Q: The target is an anti-sigma factor antagonist from Burkholderia, and the binder is a nanobody.

Target sequence: MTTCRCWRWNVCRVDRFTSVTGTLGETMLTEMSNSGDIKVIKVLPQRFDASVAPQIRDELVSLARQGVAKLVLDLQCVKFVDSSGLGAMVSGFKALGGKGDIVLCGVADGVKSMLQLTRMDRVFAVVPDTDAACAHLQA

Starting nanobody: EVQLVESGGGLVQPGRSLTLSCAASGSTFSSDMMGWYRQAPGKQRELVAAILFDFKIYADSVKGRFTISRDNAKNSIYLQMNSLRPEDTALYYCARFDFYRGAYIYWGQGTQVTVSS

Backbone model:
């Protein structure tokens, strides 16, 4: 359940919401932003497993139910995904009901190998970065 | 510690049906990703179907004909194979995905399915 500490290089600036980690005793699991009608969701934990998957699943499903159809799931902080993490991602995908898509980016080699082994690379497009993901969703 | 026991293979005529079963051991069965792979003579082992919770994935060649299912009370997965074709002839393997050993698959011994007149 280690949370990725992104604020050194990736402009996890205090003015964005990075101070949320210290003052309330809570850990933010995702960082969300918009690119037009695309919701960009950065998964902050290094391990996307059972300890964080239920909350992230609920966030993705909630977005889908609110009518968000174009999602980017940025996995640049994630080093490991298990069946619970995959389950969260597919739950979000299913909630789109065929009217949207989830694109993965920033996928580390170990996670990419797991996606290939499980054939989740046939369910989710995997692209290098957020810009490529947004381009994929506009095409 | 992980054991997978397939059953239900056999010789069937084209157009008929067959149900494969795989009993799995282990305390985390309900959260496991499991599946069926097959290997025809001279070919590489290929995914047929996989199941993660209630989410199901199928190879294009079997979509609409095969159905994977899971029974958590019996620690088992099944493959219902309808409208069988000679091309479906293969050794069918039960698979359990292990995410903690670098994306590894545990294999069963396999059960032969032969579709011929």
């Amino acid at each position: 359940m280690t949370t990725c500490r992104c604020w050194r290089w990736n402009v996890c600036r205090v003015d964005r919401f990075t101070s949320v980690t210290g003052t309330l005793g809570e850990t933010m699991l995702t960082e969300m932003s918009n690119s037009g009608d695309i919701k960009v969701i950065k998964v902050l934990p290094q391990r996307f497993d059972a300890s964080v998957a239920p909350q992230i699943r609920d966030e993705l499903v909630s977005l889908a139910r609110q009518g968000v159809a174009k999602l980017v799931l940025d996995l640049q902080c994630v080093k490991f995904v298990d069946s619970s993490g995959l389950g969260a991602m597919v739950s979000g995908f299913k909630a789109l009901g065929g009217k949207g898509d989830i694109v993965l980016c920033g996928v580390a080699d170990g996670v990419k190998s797991m996606l290939q082994l499980t054939r989740m690379d046939r369910v989710f497009a995997v692209v290098p970065d957020t810009d490529a993901a947004c381009a994929h969703l506009q095409a | 510690e992980v054991q997978l026991v397939e059953s239900g293979g056999g010789l069937v005529q084209p157009g008929r049906s067959l149900t494969l079963s795989c009993a799995a051991s282990g305390s985390t069965f309900s959260s496991d990703m499991m599946g069926w792979y097959r290997q025809a003579p001279g070919k590489q082992r290929e995914l047929v179907a996989a199941i993660l919770f209630d989410f199901k994935i199928y190879a294009d060649s079997v979509k609409g004909r095969f159905t994977i299912s899971r029974d958590n009370a019996k620690n088992s997965i099944y493959l219902q194979m309808n409208s069988l074709r000679p091309e479906d002839t293969a050794l069918y393997y039960c698979a359990r995905f292990d995410f903690y050993r670098g994306a590894y698959i545990y294999w069963g011994q396999g059960t032969q399915v032969t579709v011929s007149s």

How does the starting design sit, numbering each chain sequentially?

A: All structures and binding changes here are computed predictions, unconfirmed by measurement. The nanobody covers a mostly helical surface. Its CDR2 meets target Leu86, Val90, Lys94 and Met120, while CDR3 reaches from target Met114, Leu117 and Thr118 to the loop carrying Phe80.

Q: Binder Asp32 in CDR1 has no stable contact, and Ile57 in CDR2 touches target Met120 and Val123. What is expected from Asp32 to Ala with Ile57 to Leu?

A: Probably improved binding, so both edits are kept. Leu57 rests against target Arg119, Ala32 makes no lasting contact, and binder Ala103 loses target Met114. These contacts do not explain the gain, and neither edit can be credited alone.

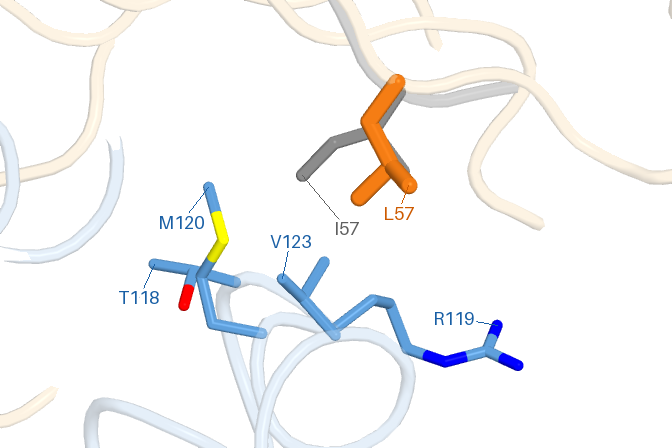
Ile57 to Leu near target Thr118, Arg119, Met120 and Val123, with the old side chain gray, the new one orange and target residues blue. In every panel, a dashed line is a polar contact in that particular model; only those that persist from model to model count as bonds in the text.

Q: Binder Phe55 lies against target Val90, Lys94, Met120 and Val123, and binder Phe97 against Leu117 and Thr118. How do Phe55 to Ser and Phe97 to Leu affect recognition?

A: Predicted recognition suffers greatly, and both edits are dropped. No reliable pose emerges. Removing two aromatic rings probably costs too much hydrophobic packing.

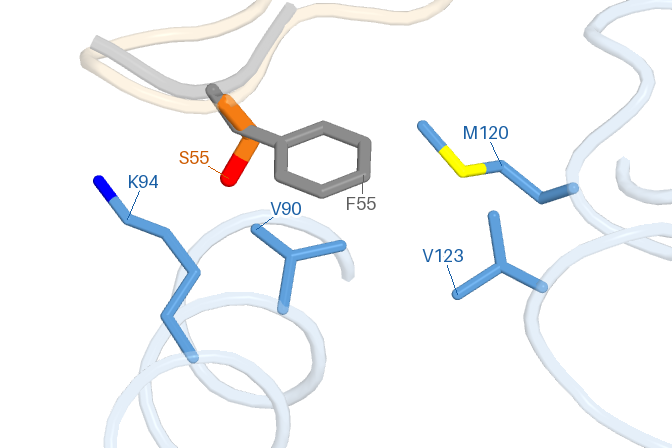
Phe55 to Ser, overlaid on the earlier pose, with target Val90, Lys94, Met120 and Val123.

Q: In CDR1, Ser31 makes a backbone hydrogen bond to target Ser83, and Met33 touches target Thr118 and Met120. True or false: Ser31 to Thr with Met33 to His strengthens binding.

A: False; predicted binding is far weaker than for the best design so far, and the pose is uncertain. A rigid, polar histidine may fit poorly where flexible methionine lay, though either edit could contribute.

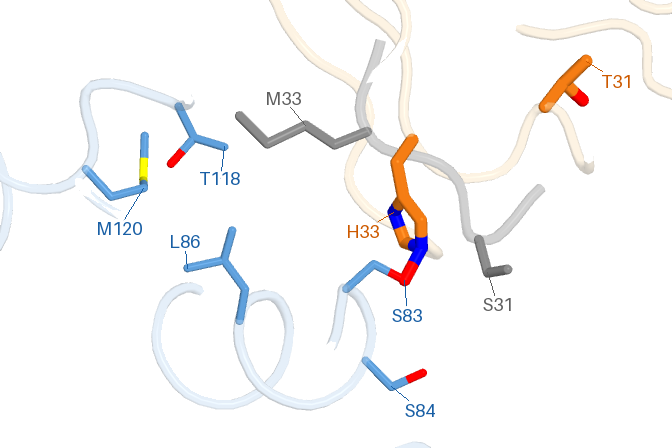
Met33 to His and Ser31 to Thr, with target Ser83, Leu86, Thr118 and Met120.

Q: Ile105 in CDR3 touches target Leu117. How does the Ile105 to Ala variant compare with the best design so far?

A: It is predicted to bind more tightly and is carried forward. Ala105 has no stable contact, but binder Phe97 gains target Met114 and binder Leu57 gains target Met120. Binder Tyr100 loses its hydrogen bond and packing with target Asp82. The smaller side chain may let the nanobody settle closer to the hydrophobic patch.

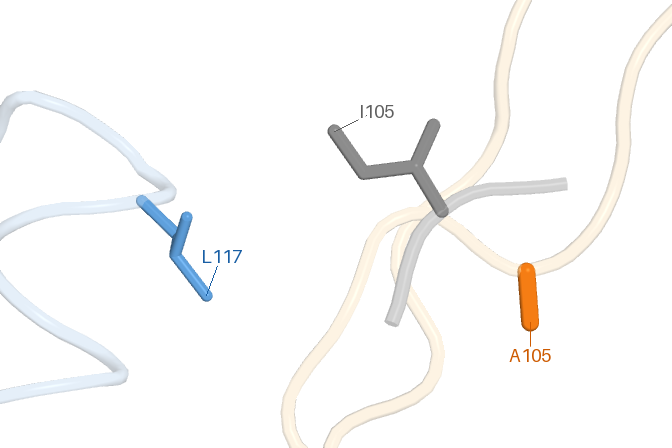
Ile105 to Ala beside target Leu117.

Q: Gly102 and Tyr104 in CDR3 only graze target Leu117. What should Gly102 to Asn with Tyr104 to Trp do?

A: Probably improve binding, making this the best design so far. Asn102 hydrogen-bonds to the backbone of target Gly110 and Met114 and leans on Met114, while Trp104 bonds to the backbone of target Leu117. Both new side chains carry donors that plausibly suit exposed carbonyls on this helix, but their shares cannot be separated.

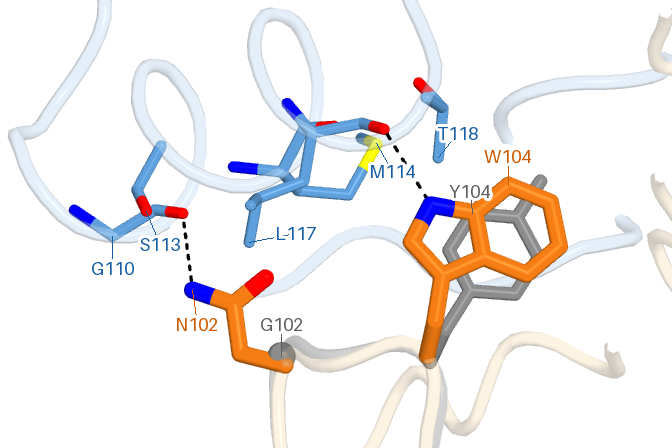
Gly102 to Asn and Tyr104 to Trp, with target Gly110, Met114 and Leu117.

Q: Binder Leu52 sits on target Ser83 and Leu86, and binder Tyr100 on Phe80. Can you help me understand the effect of Leu52 to Asp with Tyr100 to Ile?

A: Recognition is expected to suffer badly, so neither is kept. There is no dependable pose to inspect, but burying a charge beside target Leu86 would probably be costly.

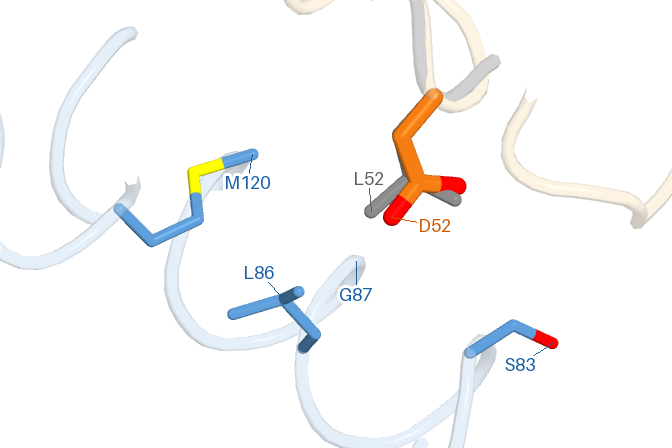
Leu52 to Asp, overlaid on the earlier pose, with target Ser83, Leu86, Gly87 and Met120.

Q: Binder Ser31 bonds to target Ser83, and binder Phe55 spans Val90, Lys94, Met120 and Val123. Is it true that Ser31 to Thr with Phe55 to Ile strengthens binding?

A: No, predicted binding gets weaker. Thr31 preserves the backbone bond, whereas Ile55 reaches only target Val90. This suggests that position 55 needs the ring's reach as well as its hydrophobicity.

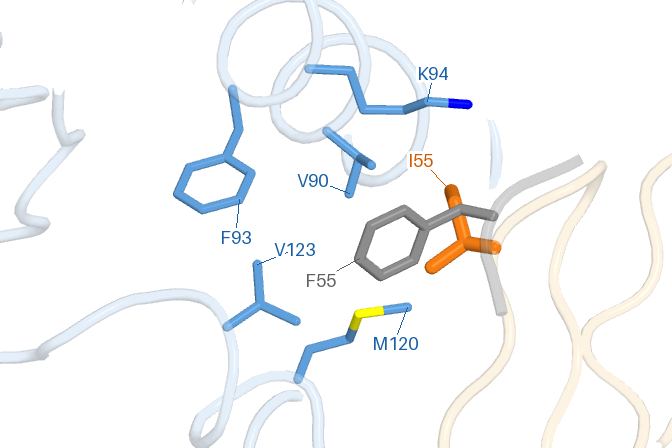
Phe55 to Ile among target Val90, Phe93, Lys94, Met120 and Val123.

Q: Binder Phe97 now covers target Met114, Leu117 and Thr118, and binder Ser31 still bonds to Ser83. How does Ser31 to Glu with Phe97 to Ile compare with the best design so far?

A: It is predicted to bind far more weakly. Glu31 keeps the backbone bond, but Ile97 holds only target Leu117, which binder Trp104 now also leans on. Lost aromatic packing is a likely cause, although the added charge may matter too.

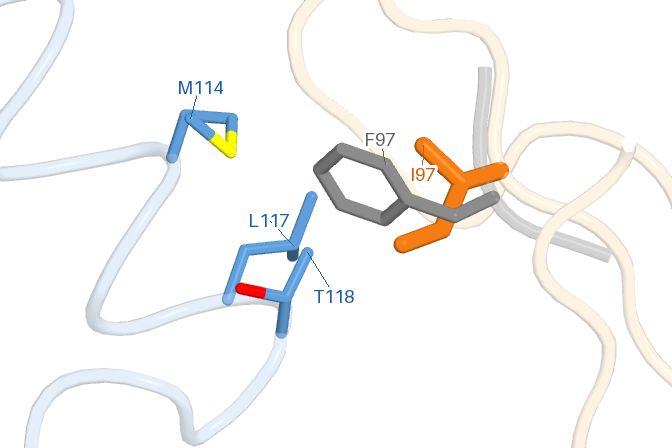
Phe97 to Ile with target Met114, Leu117 and Thr118.

Q: Binder Tyr100 touches target Phe80. What is the expected outcome of Tyr100 to Glu?

A: Probably unchanged binding, so tyrosine stays. Glu100 still touches target Phe80 and adds a salt bridge with target Arg47. The cost of taking water from those charges may cancel the benefit.

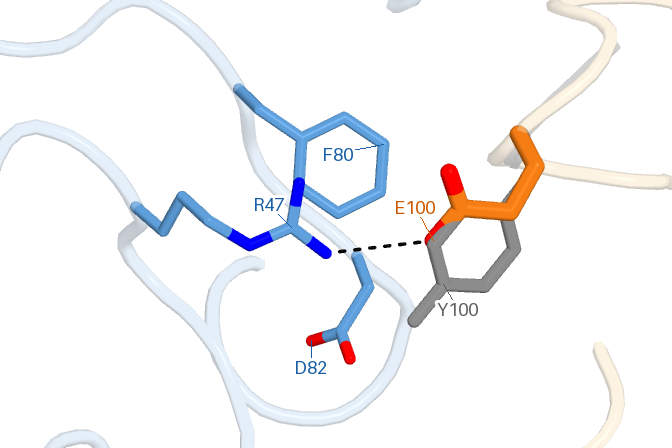
Tyr100 to Glu with target Arg47, Phe80 and Asp82.

Q: Binder Asp54 forms a salt bridge with target Lys94. Binder Phe99 nestles among target Phe80, Asp82, Ser83, Leu86 and Met114. What happens to recognition with Asp54 to Tyr and Phe99 to Trp?

A: It falls sharply in the prediction, with no trustworthy pose. Tyrosine cannot preserve the charge pair, and tryptophan may be too large for the pocket. Either could be responsible.

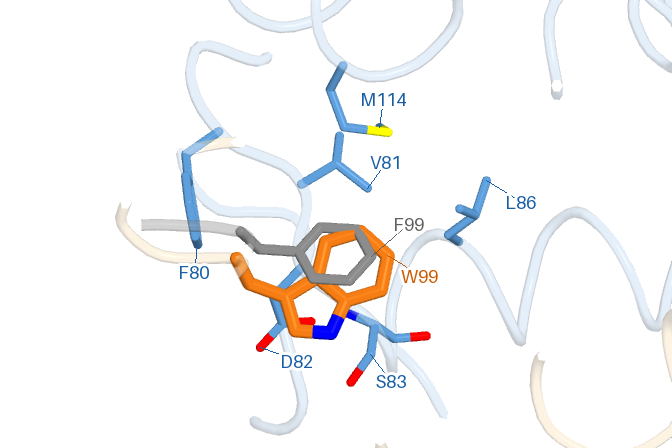
Phe99 to Trp, overlaid on the earlier pose, with target Phe80, Asp82, Ser83, Leu86 and Met114.

Q: Binder Leu52 contacts target Ser83 and Leu86, and binder Phe97 contacts Met114, Leu117 and Thr118. True or false: Leu52 to Asn with Phe97 to Leu strengthens binding.

A: False; computed binding is much weaker. Asn52 touches target Ser83 and bonds to its backbone but loses Leu86. Leu97 retains only target Leu117, and binder Phe55 loses target Lys94. The new hydrogen bond apparently cannot repay the lost packing.

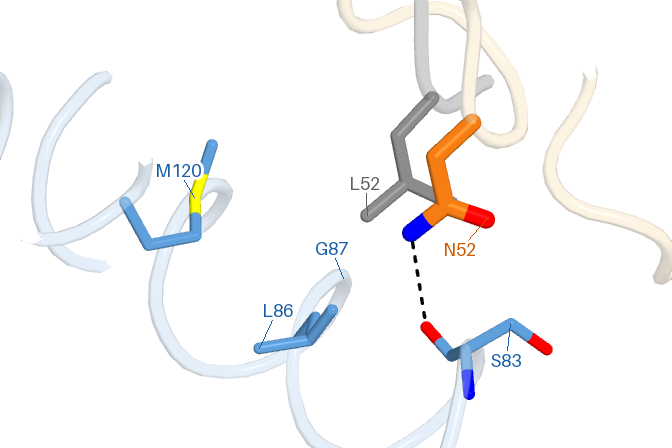
Leu52 to Asn with target Ser83, Leu86, Gly87 and Met120.

Q: In CDR2, Tyr58 brushes target Arg122, while Leu52 rests on target Ser83 and Leu86. Describe how the variant with Leu52 to Tyr and Tyr58 to Val binds.

A: Far more weakly than the best design so far, by prediction. Its placement is unresolved, but tyrosine may crowd the target helix where leucine fitted. The edit at 58 could also contribute.

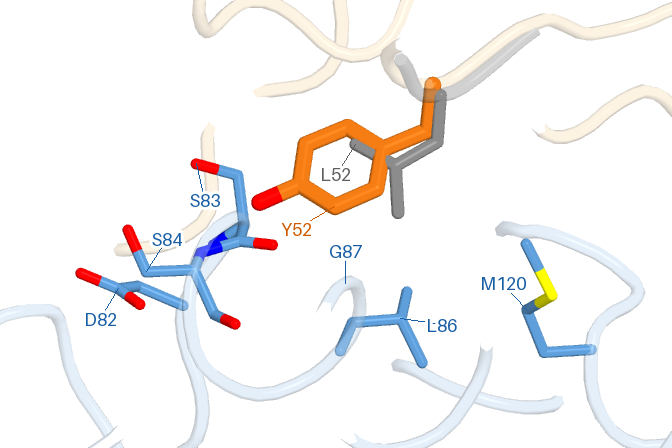
Leu52 to Tyr, overlaid on the earlier pose, with target Ser83, Leu86, Gly87 and Met120.

Q: Binder Leu52 and Phe99 share target Ser83 and Leu86, with Phe99 also reaching Phe80, Asp82 and Met114. What is expected from Leu52 to Tyr with Phe99 to Arg?

A: Probably greatly diminished binding. No convincing pose is found. Extra bulk and a new charge plausibly disrupt this largely nonpolar patch.

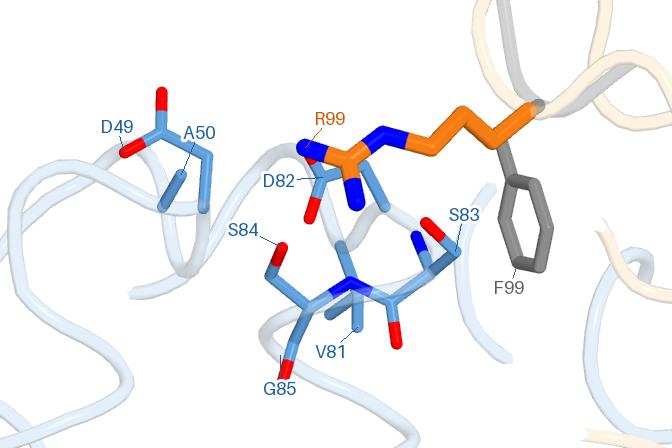
Phe99 to Arg, overlaid on the earlier pose, with target Asp49, Val81, Asp82 and Ser83.

Q: Binder Ala59 just skims target Arg122, and binder Ala103 skims target Leu117. How do Ala59 to Ser and Ala103 to Val affect recognition?

A: Predicted recognition looks essentially the same, and both alanines stay. Ser59 still only skims target Arg122, and Val103 has no persistent contact, so both positions seem peripheral.

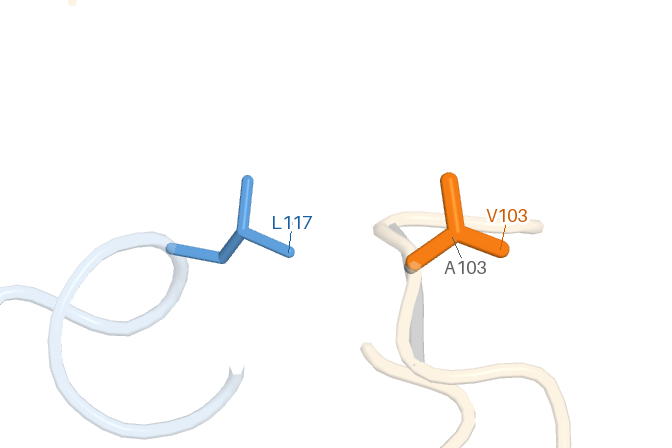
Ala103 to Val beside target Leu117.

Q: Binder Tyr58 lightly touches target Arg122, and binder Phe99 fills the pocket between target Phe80, Leu86 and Met114. Is it true that Tyr58 to Phe with Phe99 to Met strengthens binding?

A: No, modelled binding weakens. Both new residues keep the same partners, so contacts alone do not explain it. Flexible methionine may fill the pocket less snugly than a flat ring.

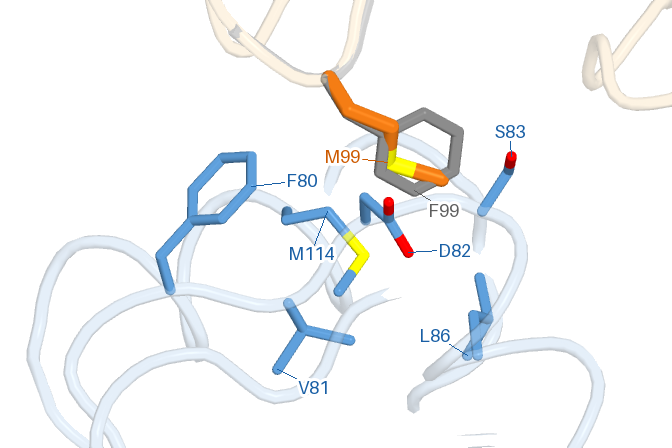
Phe99 to Met with target Phe80, Asp82, Ser83, Leu86 and Met114.

Q: Binder Leu57 touches target Arg119 and Met120. Binder Asn102 touches target Met114 and bonds to its backbone and that of Gly110. How does Leu57 to Ile with Asn102 to Pro compare?

A: It is predicted to bind about as well as the best design so far, which stays in place. Ile57 keeps the same partners, and Pro102 touches target Met114 without the hydrogen bonds. Those bonds may therefore be dispensable, unless the edits offset each other.

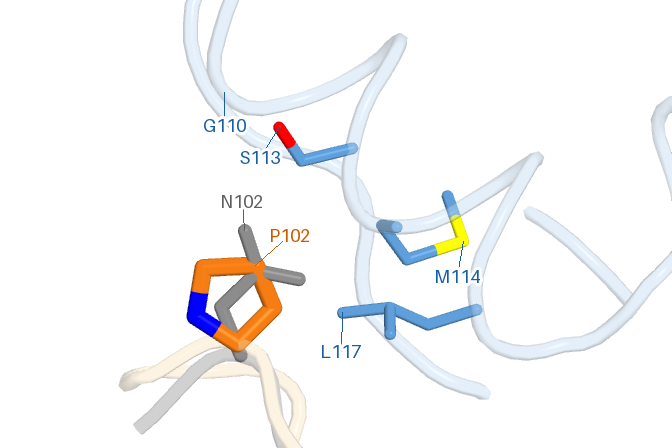
Asn102 to Pro with target Gly110, Ser113, Met114 and Leu117.

Q: Which design comes out best overall?

A: The one carrying Asp32 to Ala, Ile57 to Leu, Gly102 to Asn, Tyr104 to Trp and Ile105 to Ala. Its predicted binding is far better than the starting design's. The interface is confidently modelled and includes a salt bridge from framework Asp60 to target Arg122.

Its sequence: EVQLVESGGGLVQPGRSLTLSCAASGSTFSSAMMGWYRQAPGKQRELVAAILFDFKLYADSVKGRFTISRDNAKNSIYLQMNSLRPEDTALYYCARFDFYRNAWAYWGQGTQVTVSS

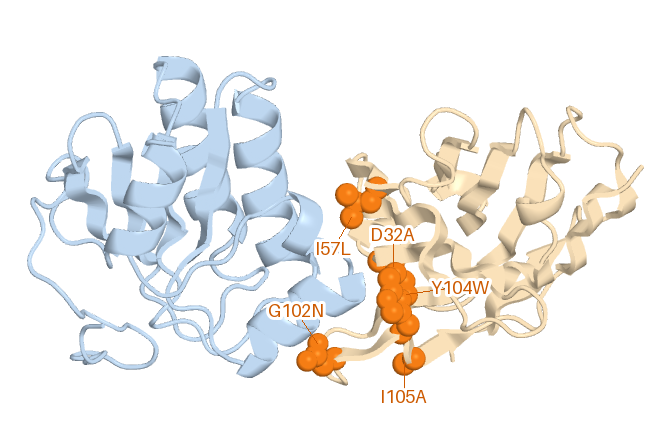
The whole final complex, with the target pale blue, the binder pale orange and side chains that differ from the start as orange spheres.

Q: What does this target want from a binder?

A: The predictions favor a closely fitted hydrophobic core. Binder Leu52 and Phe99 meet around target Leu86, binder Phe55 reaches from target Val90 to Val123, and binder Phe97 covers target Met114, Leu117 and Thr118. They also favor keeping binder Met33 against target Thr118 and binder Asp54 paired with target Lys94. These positions were all edited in pairs, so their individual roles are inferred.

Beside the target helix bearing Leu117, the predictions favor a small residue at binder position 105 and the combination of Asn102 and Trp104, though proline appears tolerated at 102. Binder positions 59, 100 and 103 also seem to allow some variation.

They disfavor shrinking the core phenylalanines or putting charge, polarity or extra bulk into that core. An added hydrogen bond or salt bridge need not improve predicted binding, especially when packing is lost with it.